# A minibinder for the PPPDE domain-containing protein of Rickenella mellea

The binder covers a surface in three parts: the end of a helix with exposed nonpolar side chains, a pair of polar loops, and a patch of strands bearing aromatic residues. Its 63 residues form two helices and a C-terminal tail. All structures and binding outcomes here come from computation, not measurement.

Target sequence: MSLNGIYVVTYARTSTGGGLFHWGIVIKTADAVKGVLYHAMQFPAWHYEEREHDFEASQTGVLALKIGNIPARWGPQQFNYLFKQIPVGDTPDFTCRVWVLRAVQLLVANNEAEYVLVCKGIIQCPNVEALEAEVKHKAGPVRNRVMLGGSSSVQISETSS

Starting binder: MSDEEELEEFIAEMILLRILLIIIEEQYRNGLISEEEYERIRRSLLRYMRIAIEDYLGYYRIA

Here is the predicted structure of the unmutated complex.
Amino acid sequence: MSLNGIYVVTYARTSTGGGLFHWGIVIKTADAVKGVLYHAMQFPAWHYEEREHDFEASQTGVLALKIGNIPARWGPQQFNYLFKQIPVGDTPDFTCRVWVLRAVQLLVANNEAEYVLVCKGIIQCPNVEALEAEVKHKAGPVRNRVMLGGSSSVQISETSS
Amino acid sequence: MSDEEELEEFIAEMILLRILLIIIEEQYRNGLISEEEYERIRRSLLRYMRIAIEDYLGYYRIA
């Protein structure tokens, strides 16, 4: 399935117990050549990165979970403006997953109204912890398949829209 | 995660991947998978071994 929307994405890291993944946000429209990846990277020091990215071509991509639709007037710049303000590496417990959960919370709390007259949340995710659990639950089996030469998976969230 | 826990996870991952490589070679030798399937899975497991090494060494990158 080609990407069209806002996705939480996971990439393979160490796989012992509990599904260790790198987490990010990808946005893509069906008509765009590539998507845009937004995430926090640990090395050489924790930093935010925004870059063009083709998730389906990724050698390490595991799960892309659709969490919502891109607002009609939003493009990569609006998402970058929103996400670049998220604290990165601010606590000893900070991880790329924590960054993504903060990004999801921002998408819930902010709406298109900052730029237009019509007001509603960018995504509808009443329980961010349930979304986190959903990602972990769905990514584990996909990682096993991909490790054995199978394809990454594009799925639709049951906890966010 | 402590340095000891990180090392233990790395070692466990490398052992798991090595065991999987042994298993698929045995399946190939027993005629349960084709040479083409064996090579595909083997390349993938070796790629995951490189990912694990790069991650442990701090060179992990999204490709």

The target's helix carries R143, V146, M147 and L148, followed by G149. The loops include R13 to G17 and S58 to T60, and the strands contribute Y11, A12, H22, H39, M41 and R51. Mutations are always in the binder. Each mutant is built on and compared with the reference, the best design so far.

## The rim and the tail

Introducing E to Q at position 9, A to I at position 12 and G to A at position 58 lowers the binder's predicted affinity. In the reference, E9 grazes target T14 and T16, A12 has no lasting contact, and G58 brushes target F43. The mutant cannot be placed reliably, and these faint contacts do not explain why.

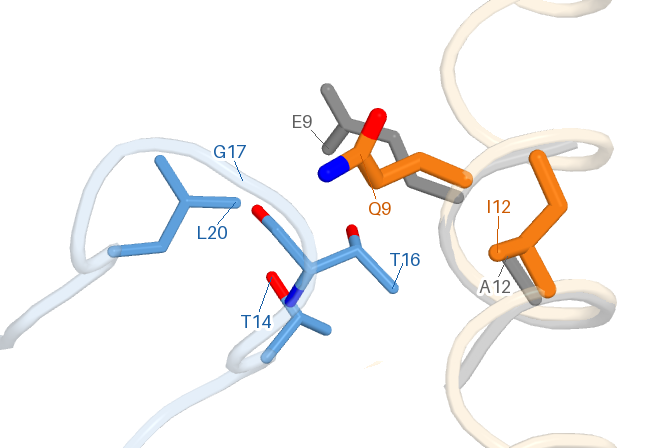
E to Q at position 9 and A to I at position 12, overlaid on the earlier pose near target T14 and T16, with old side chains gray, new ones orange and target residues blue. Dashes in these pictures mark polar contacts in a single prediction; only those that persist from model to model count as bonds in the text.

Where I to P at position 62 is made, modelled affinity climbs. This tail residue keeps its contacts with target Y11 and H22 and its backbone hydrogen bond to target R51, while trading target L37 for H39 and M41. Proline's compact ring probably suits this patch and may also steady the tail. The mutant becomes the reference.

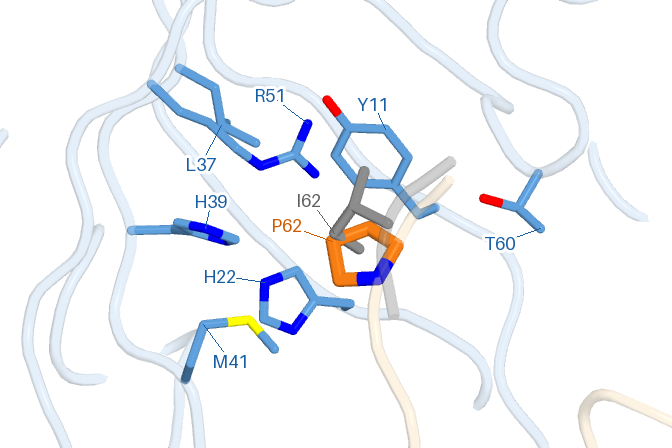
I to P at position 62, among target Y11, H22, H39, M41 and R51.

## The second helix

Predicted binding for the mutant with D to R at position 55 is far weaker than for the reference. D55 forms a salt bridge with target R13 and hydrogen bonds with target T14, including its backbone. Arginine would bring a long, positive side chain up against another positive charge, a likely reason that no dependable complex emerges.

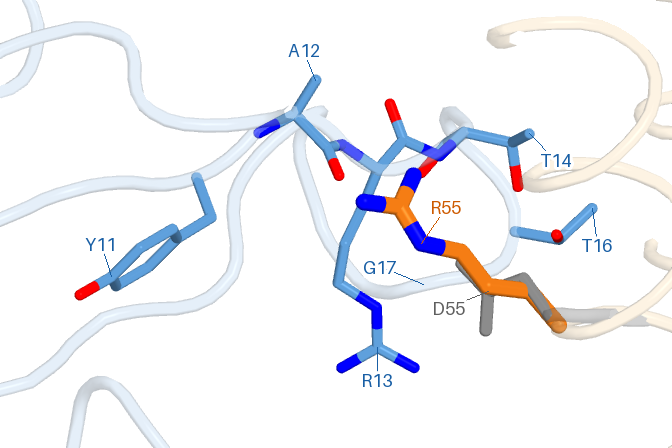
D to R at position 55, overlaid on the earlier pose beside target R13, T14 and G17.

As a result of R to Y at position 50, computed affinity is lost. The arginine only skims target Q59, whereas the tyrosine rests against target T60. Elsewhere, binder E13 loses target T14 and R143, and binder I41 leaves target L148, although other contacts form. The ring may buy its local contact by shifting the helices.

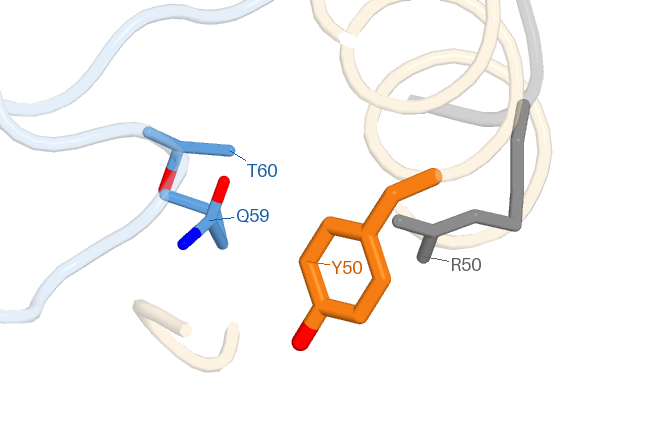
R to Y at position 50, near target Q59 and T60.

For L to S at position 17, I to G at position 41 and D to T at position 55 together, the prediction is that binding is sharply down. The mutant has no trustworthy placement. It gives up nonpolar side chains facing target M147 and L148, puts a flexible glycine in a helix, and removes the charge paired with target R13. Any of these could be responsible.

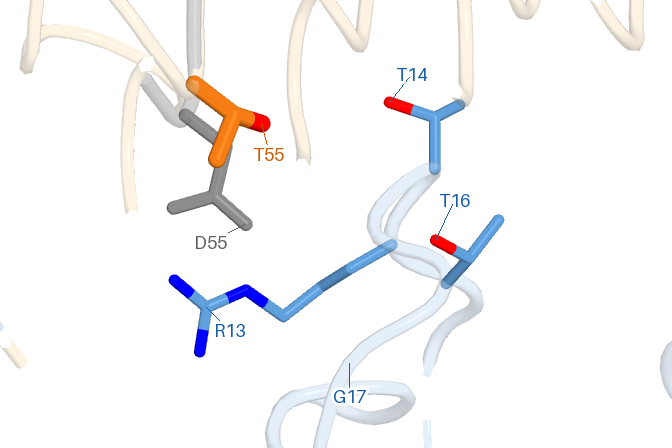
D to T at position 55, with target R13, T14, T16 and G17.

## Around the target's helix

Introducing L to M at position 20 leaves predicted affinity about where it is. Leucine makes only glancing contact with target M147, and methionine does the same with M147 and L148. This first-helix position seems peripheral enough to accept either. The reference is unchanged.

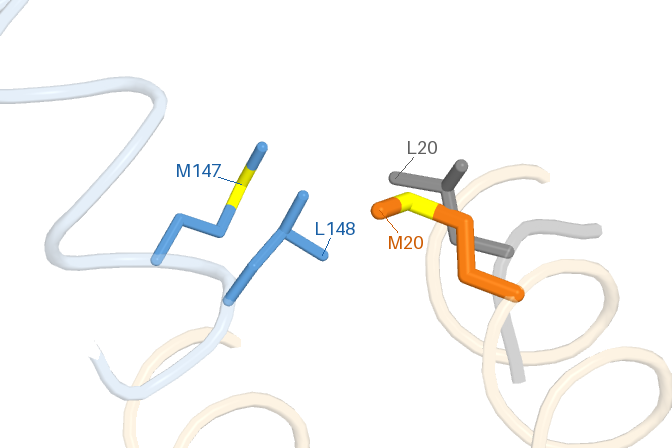
L to M at position 20, beside target M147 and L148.

Where Y to F at position 48 is made, expected affinity climbs steeply. Both rings, projecting from the second helix, lie against target A12, R143, V146 and M147. Removing the hydroxyl costs a hydrogen bond to the M147 backbone, while binder L17 settles more firmly against that methionine. A hydroxyl must shed water to enter a largely nonpolar site, and its hydrogen bond may not repay that cost. This mutant is the new reference.

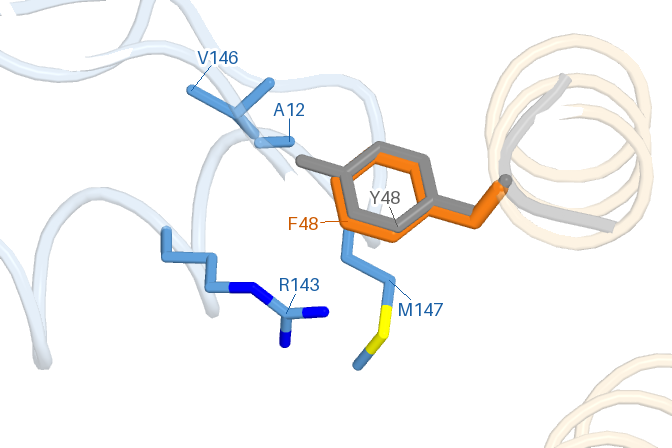
Y to F at position 48, among target A12, R143, V146 and M147.

Modelled binding with L to F at position 17 seems weaker than for the reference. Either side chain contacts target M147, so the larger ring finds no new partner. Nearby, binder E13 exchanges its salt bridge to target R143 for a hydrogen bond to target T14. That rearrangement may contribute, but the contacts do not settle the cause.

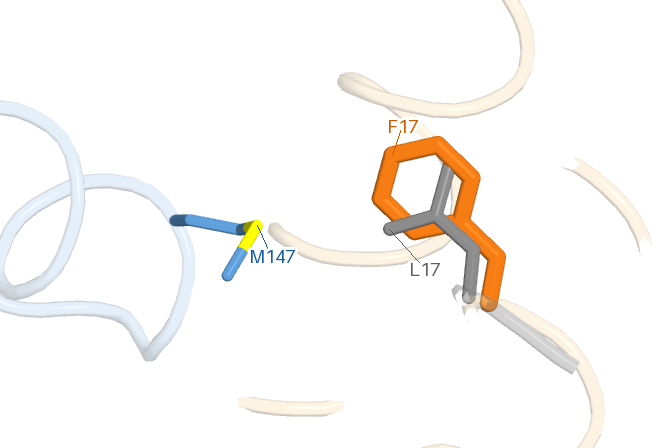
L to F at position 17, next to target M147.

As a result of S to M at position 44, much of the predicted affinity is lost. S44 hydrogen bonds to the backbone of target V146 and M147, where the target's helix ends and leaves carbonyl groups available. Methionine cannot donate such a bond and probably needs too much room. No convincing pose is found.

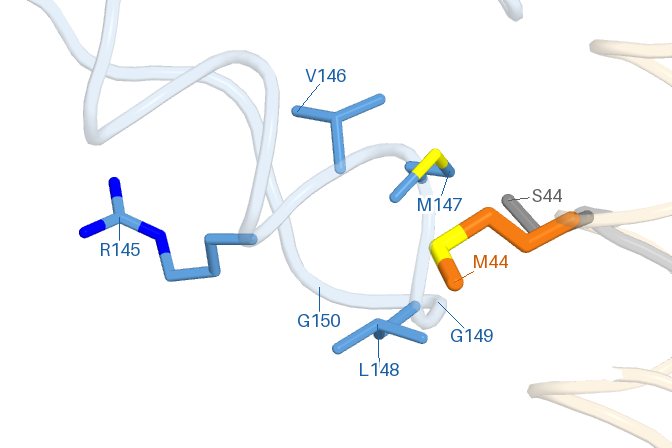
S to M at position 44, overlaid on the earlier pose near target V146, M147, L148 and G149.

The computed call for L to M at position 17, R to N at position 40 and F to L at position 48 is that binding is far down. In the reference, L17 and F48 both meet target M147, and R40 hydrogen bonds to the target G149 backbone. The mutant's position is uncertain. Losing the ring or arginine's reach could matter, but the three effects cannot be separated.

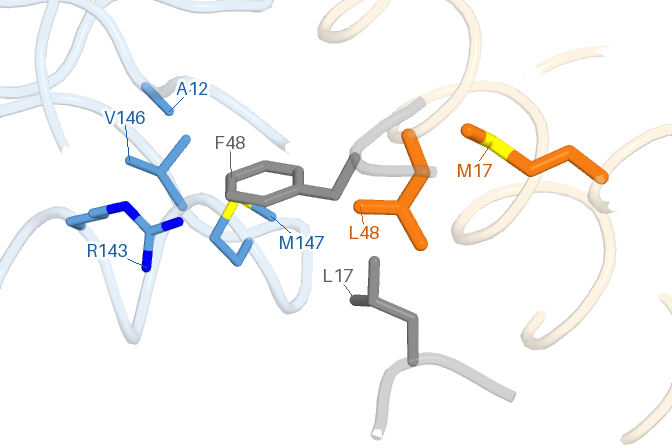
F to L at position 48 and L to M at position 17, with target A12, R143, V146 and M147.

## From the second helix into the tail

Introducing I to T at position 51 greatly lowers predicted affinity. I51 fits against target A12, R13 and T60, whereas threonine only brushes these and T14. Binder A63 also loses its backbone hydrogen bond to target T60. The smaller, more polar side chain apparently underfills the space between the target's loops.

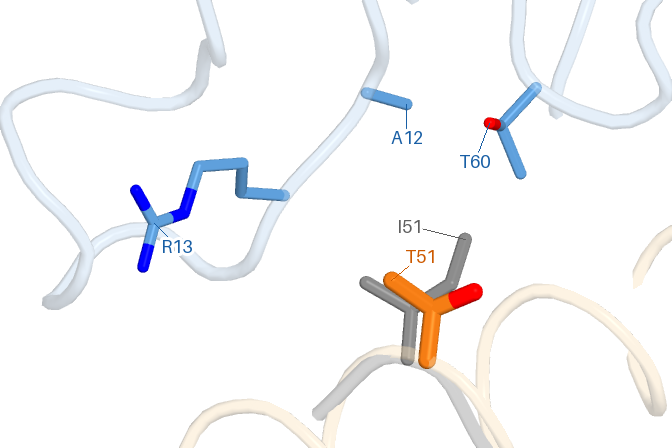
I to T at position 51, between target A12, R13 and T60.

Where F to Y at position 48, Y to R at position 60 and R to K at position 61 are made, modelled affinity plunges, leaving no reliable pose. The first mutation restores the hydroxyl already seen to be unfavorable. The second replaces a ring lying against target R13 and H22 with a positive charge. The third alters a residue that touches target M41 and pairs with target E49. Their individual shares are unknown.

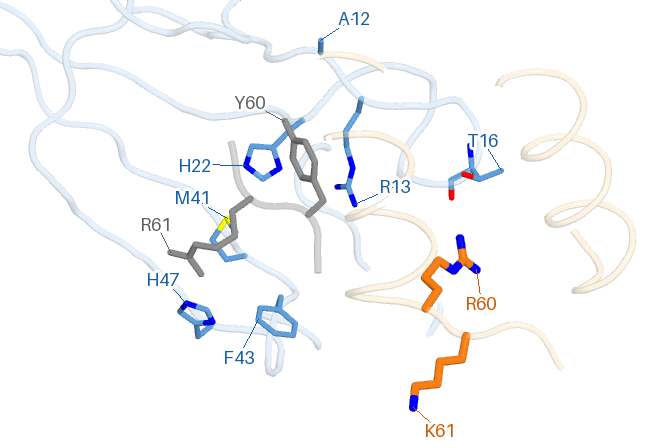
Y to R at position 60 and R to K at position 61, overlaid on the earlier pose near target R13, H22, M41 and F43.

With P to S at position 62, computed binding is much weaker than for the reference. Serine keeps none of proline's steady contacts with the target's strands. Its neighbors suffer too: binder Y60 loses target A12 and H22, and binder R61 loses its salt bridge. Since isoleucine also holds this patch, nonpolar bulk here probably anchors the tail.

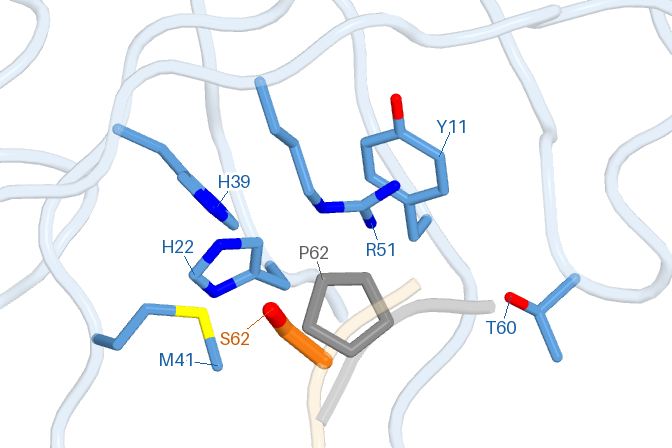
P to S at position 62, facing target Y11, H22, H39, M41 and R51.

## Along the target's loops

As a result of E to L at position 9, E to D at position 13 and A to D at position 63, predicted affinity is gained. L9 lies against target S15, replacing a hydrogen bond there and a contact with T16. D13 hydrogen bonds to the side chain and backbone of target S15, where E13 reached target T14 and R143. At the tail's tip, a backbone bond to target T60 gives way to hydrogen bonds with target S58, Q59 and T60.

Short carboxylates plausibly suit these loops, which offer hydroxyls and backbone amides, but no single mutation can take the credit. All three pass into the reference.

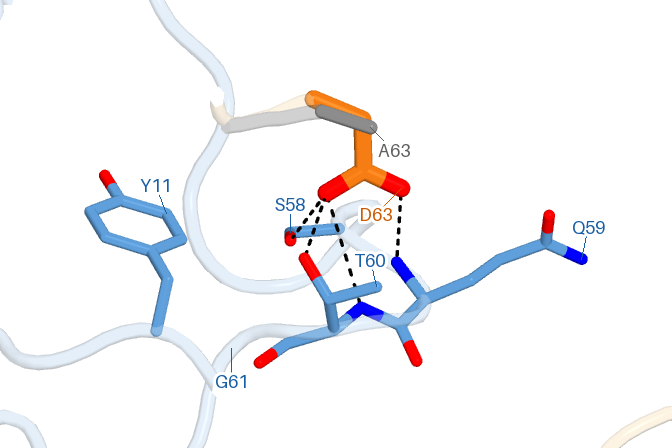
A to D at position 63, beside target S58, Q59 and T60.

Here is the prediction for S to D at position 44: binding is steeply down. The serine's bonds to the backbone of target V146 and M147 need a donor, and aspartate instead offers negative charge to carbonyl oxygens. As with methionine, no credible complex results, suggesting that this site needs a small hydrogen-bond donor.

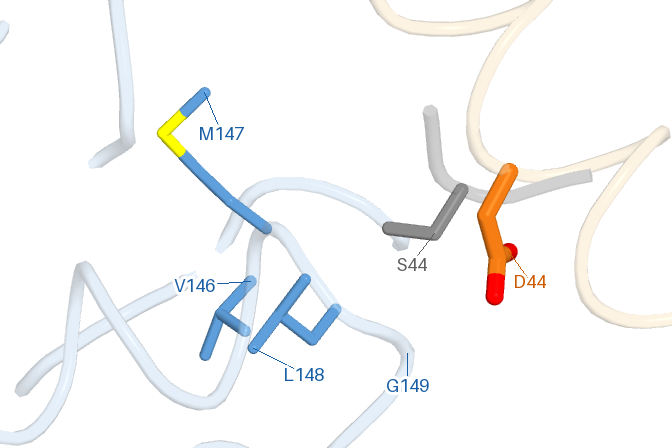
S to D at position 44, with target V146, M147, L148 and G149.

Introducing R to I at position 47 roughly preserves expected affinity. Arginine leans on target Q59 and T60, and isoleucine retains only Q59, while binder D63 gains contact with that glutamine. The positive charge appears dispensable. The reference stays as it is.

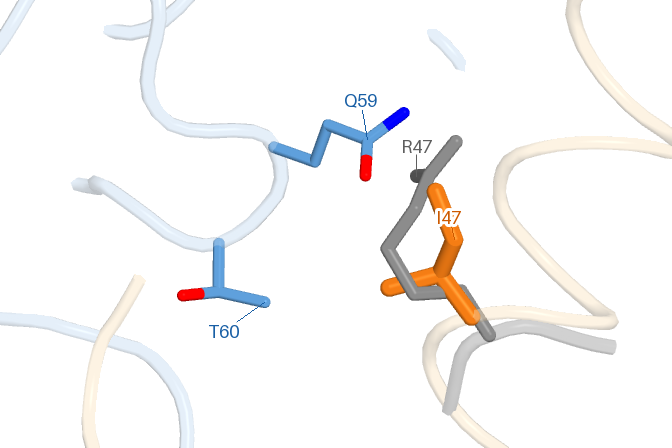
R to I at position 47, near target Q59 and T60.

Where L to F at position 17, Y to E at position 59 and R to T at position 61 are made, modelled affinity is about the same. F17 reaches target T14 as well as M147. E59 still meets target F43, and T61 still meets target M41 and F43. F17 alone was unfavorable in an earlier reference, so either the changed surroundings or the accompanying mutations may offset it. The mutant is not carried forward.

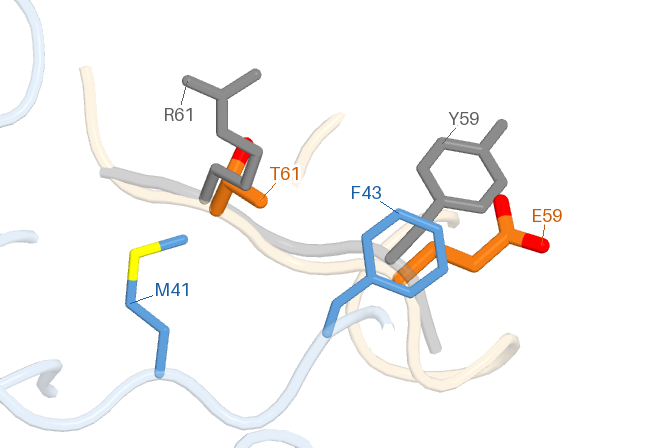
R to T at position 61 and Y to E at position 59, beside target M41 and F43.

## What this target wants from a binder

The best design carries L9, D13, F48, P62 and D63. It is predicted to bind far better than the starting binder, with a confidently modelled interface.

Final binder: MSDEEELELFIADMILLRILLIIIEEQYRNGLISEEEYERIRRSLLRFMRIAIEDYLGYYRPD

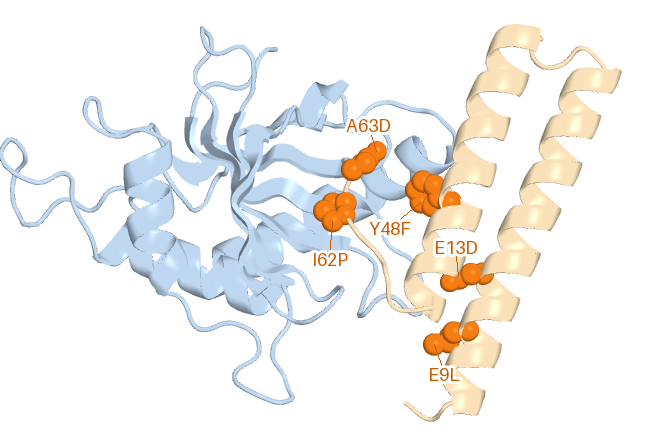
The whole final complex, with the target pale blue, the binder pale orange and side chains that differ from the start as orange spheres.

At the target's helix, the predictions favor a hydroxyl-free aromatic ring at binder position 48 and a small hydrogen-bond donor at 44. Binder L17, R40 and I41 surround these, though their individual importance is less certain. Along the loops, the predictions favor a branched nonpolar side chain at 51, aspartate at 55 facing target R13, and the combination of L9, D13 and D63. On the strands, they favor proline at 62, with binder Y60 contacting target R13 and H22.

Positions 20 and 47 appear tolerant, as perhaps do 59 and 61. The predictions argue against bulk or negative charge at 44, tyrosine at 48 or 50, positive charge at 55, and small polar side chains at 51 or 62.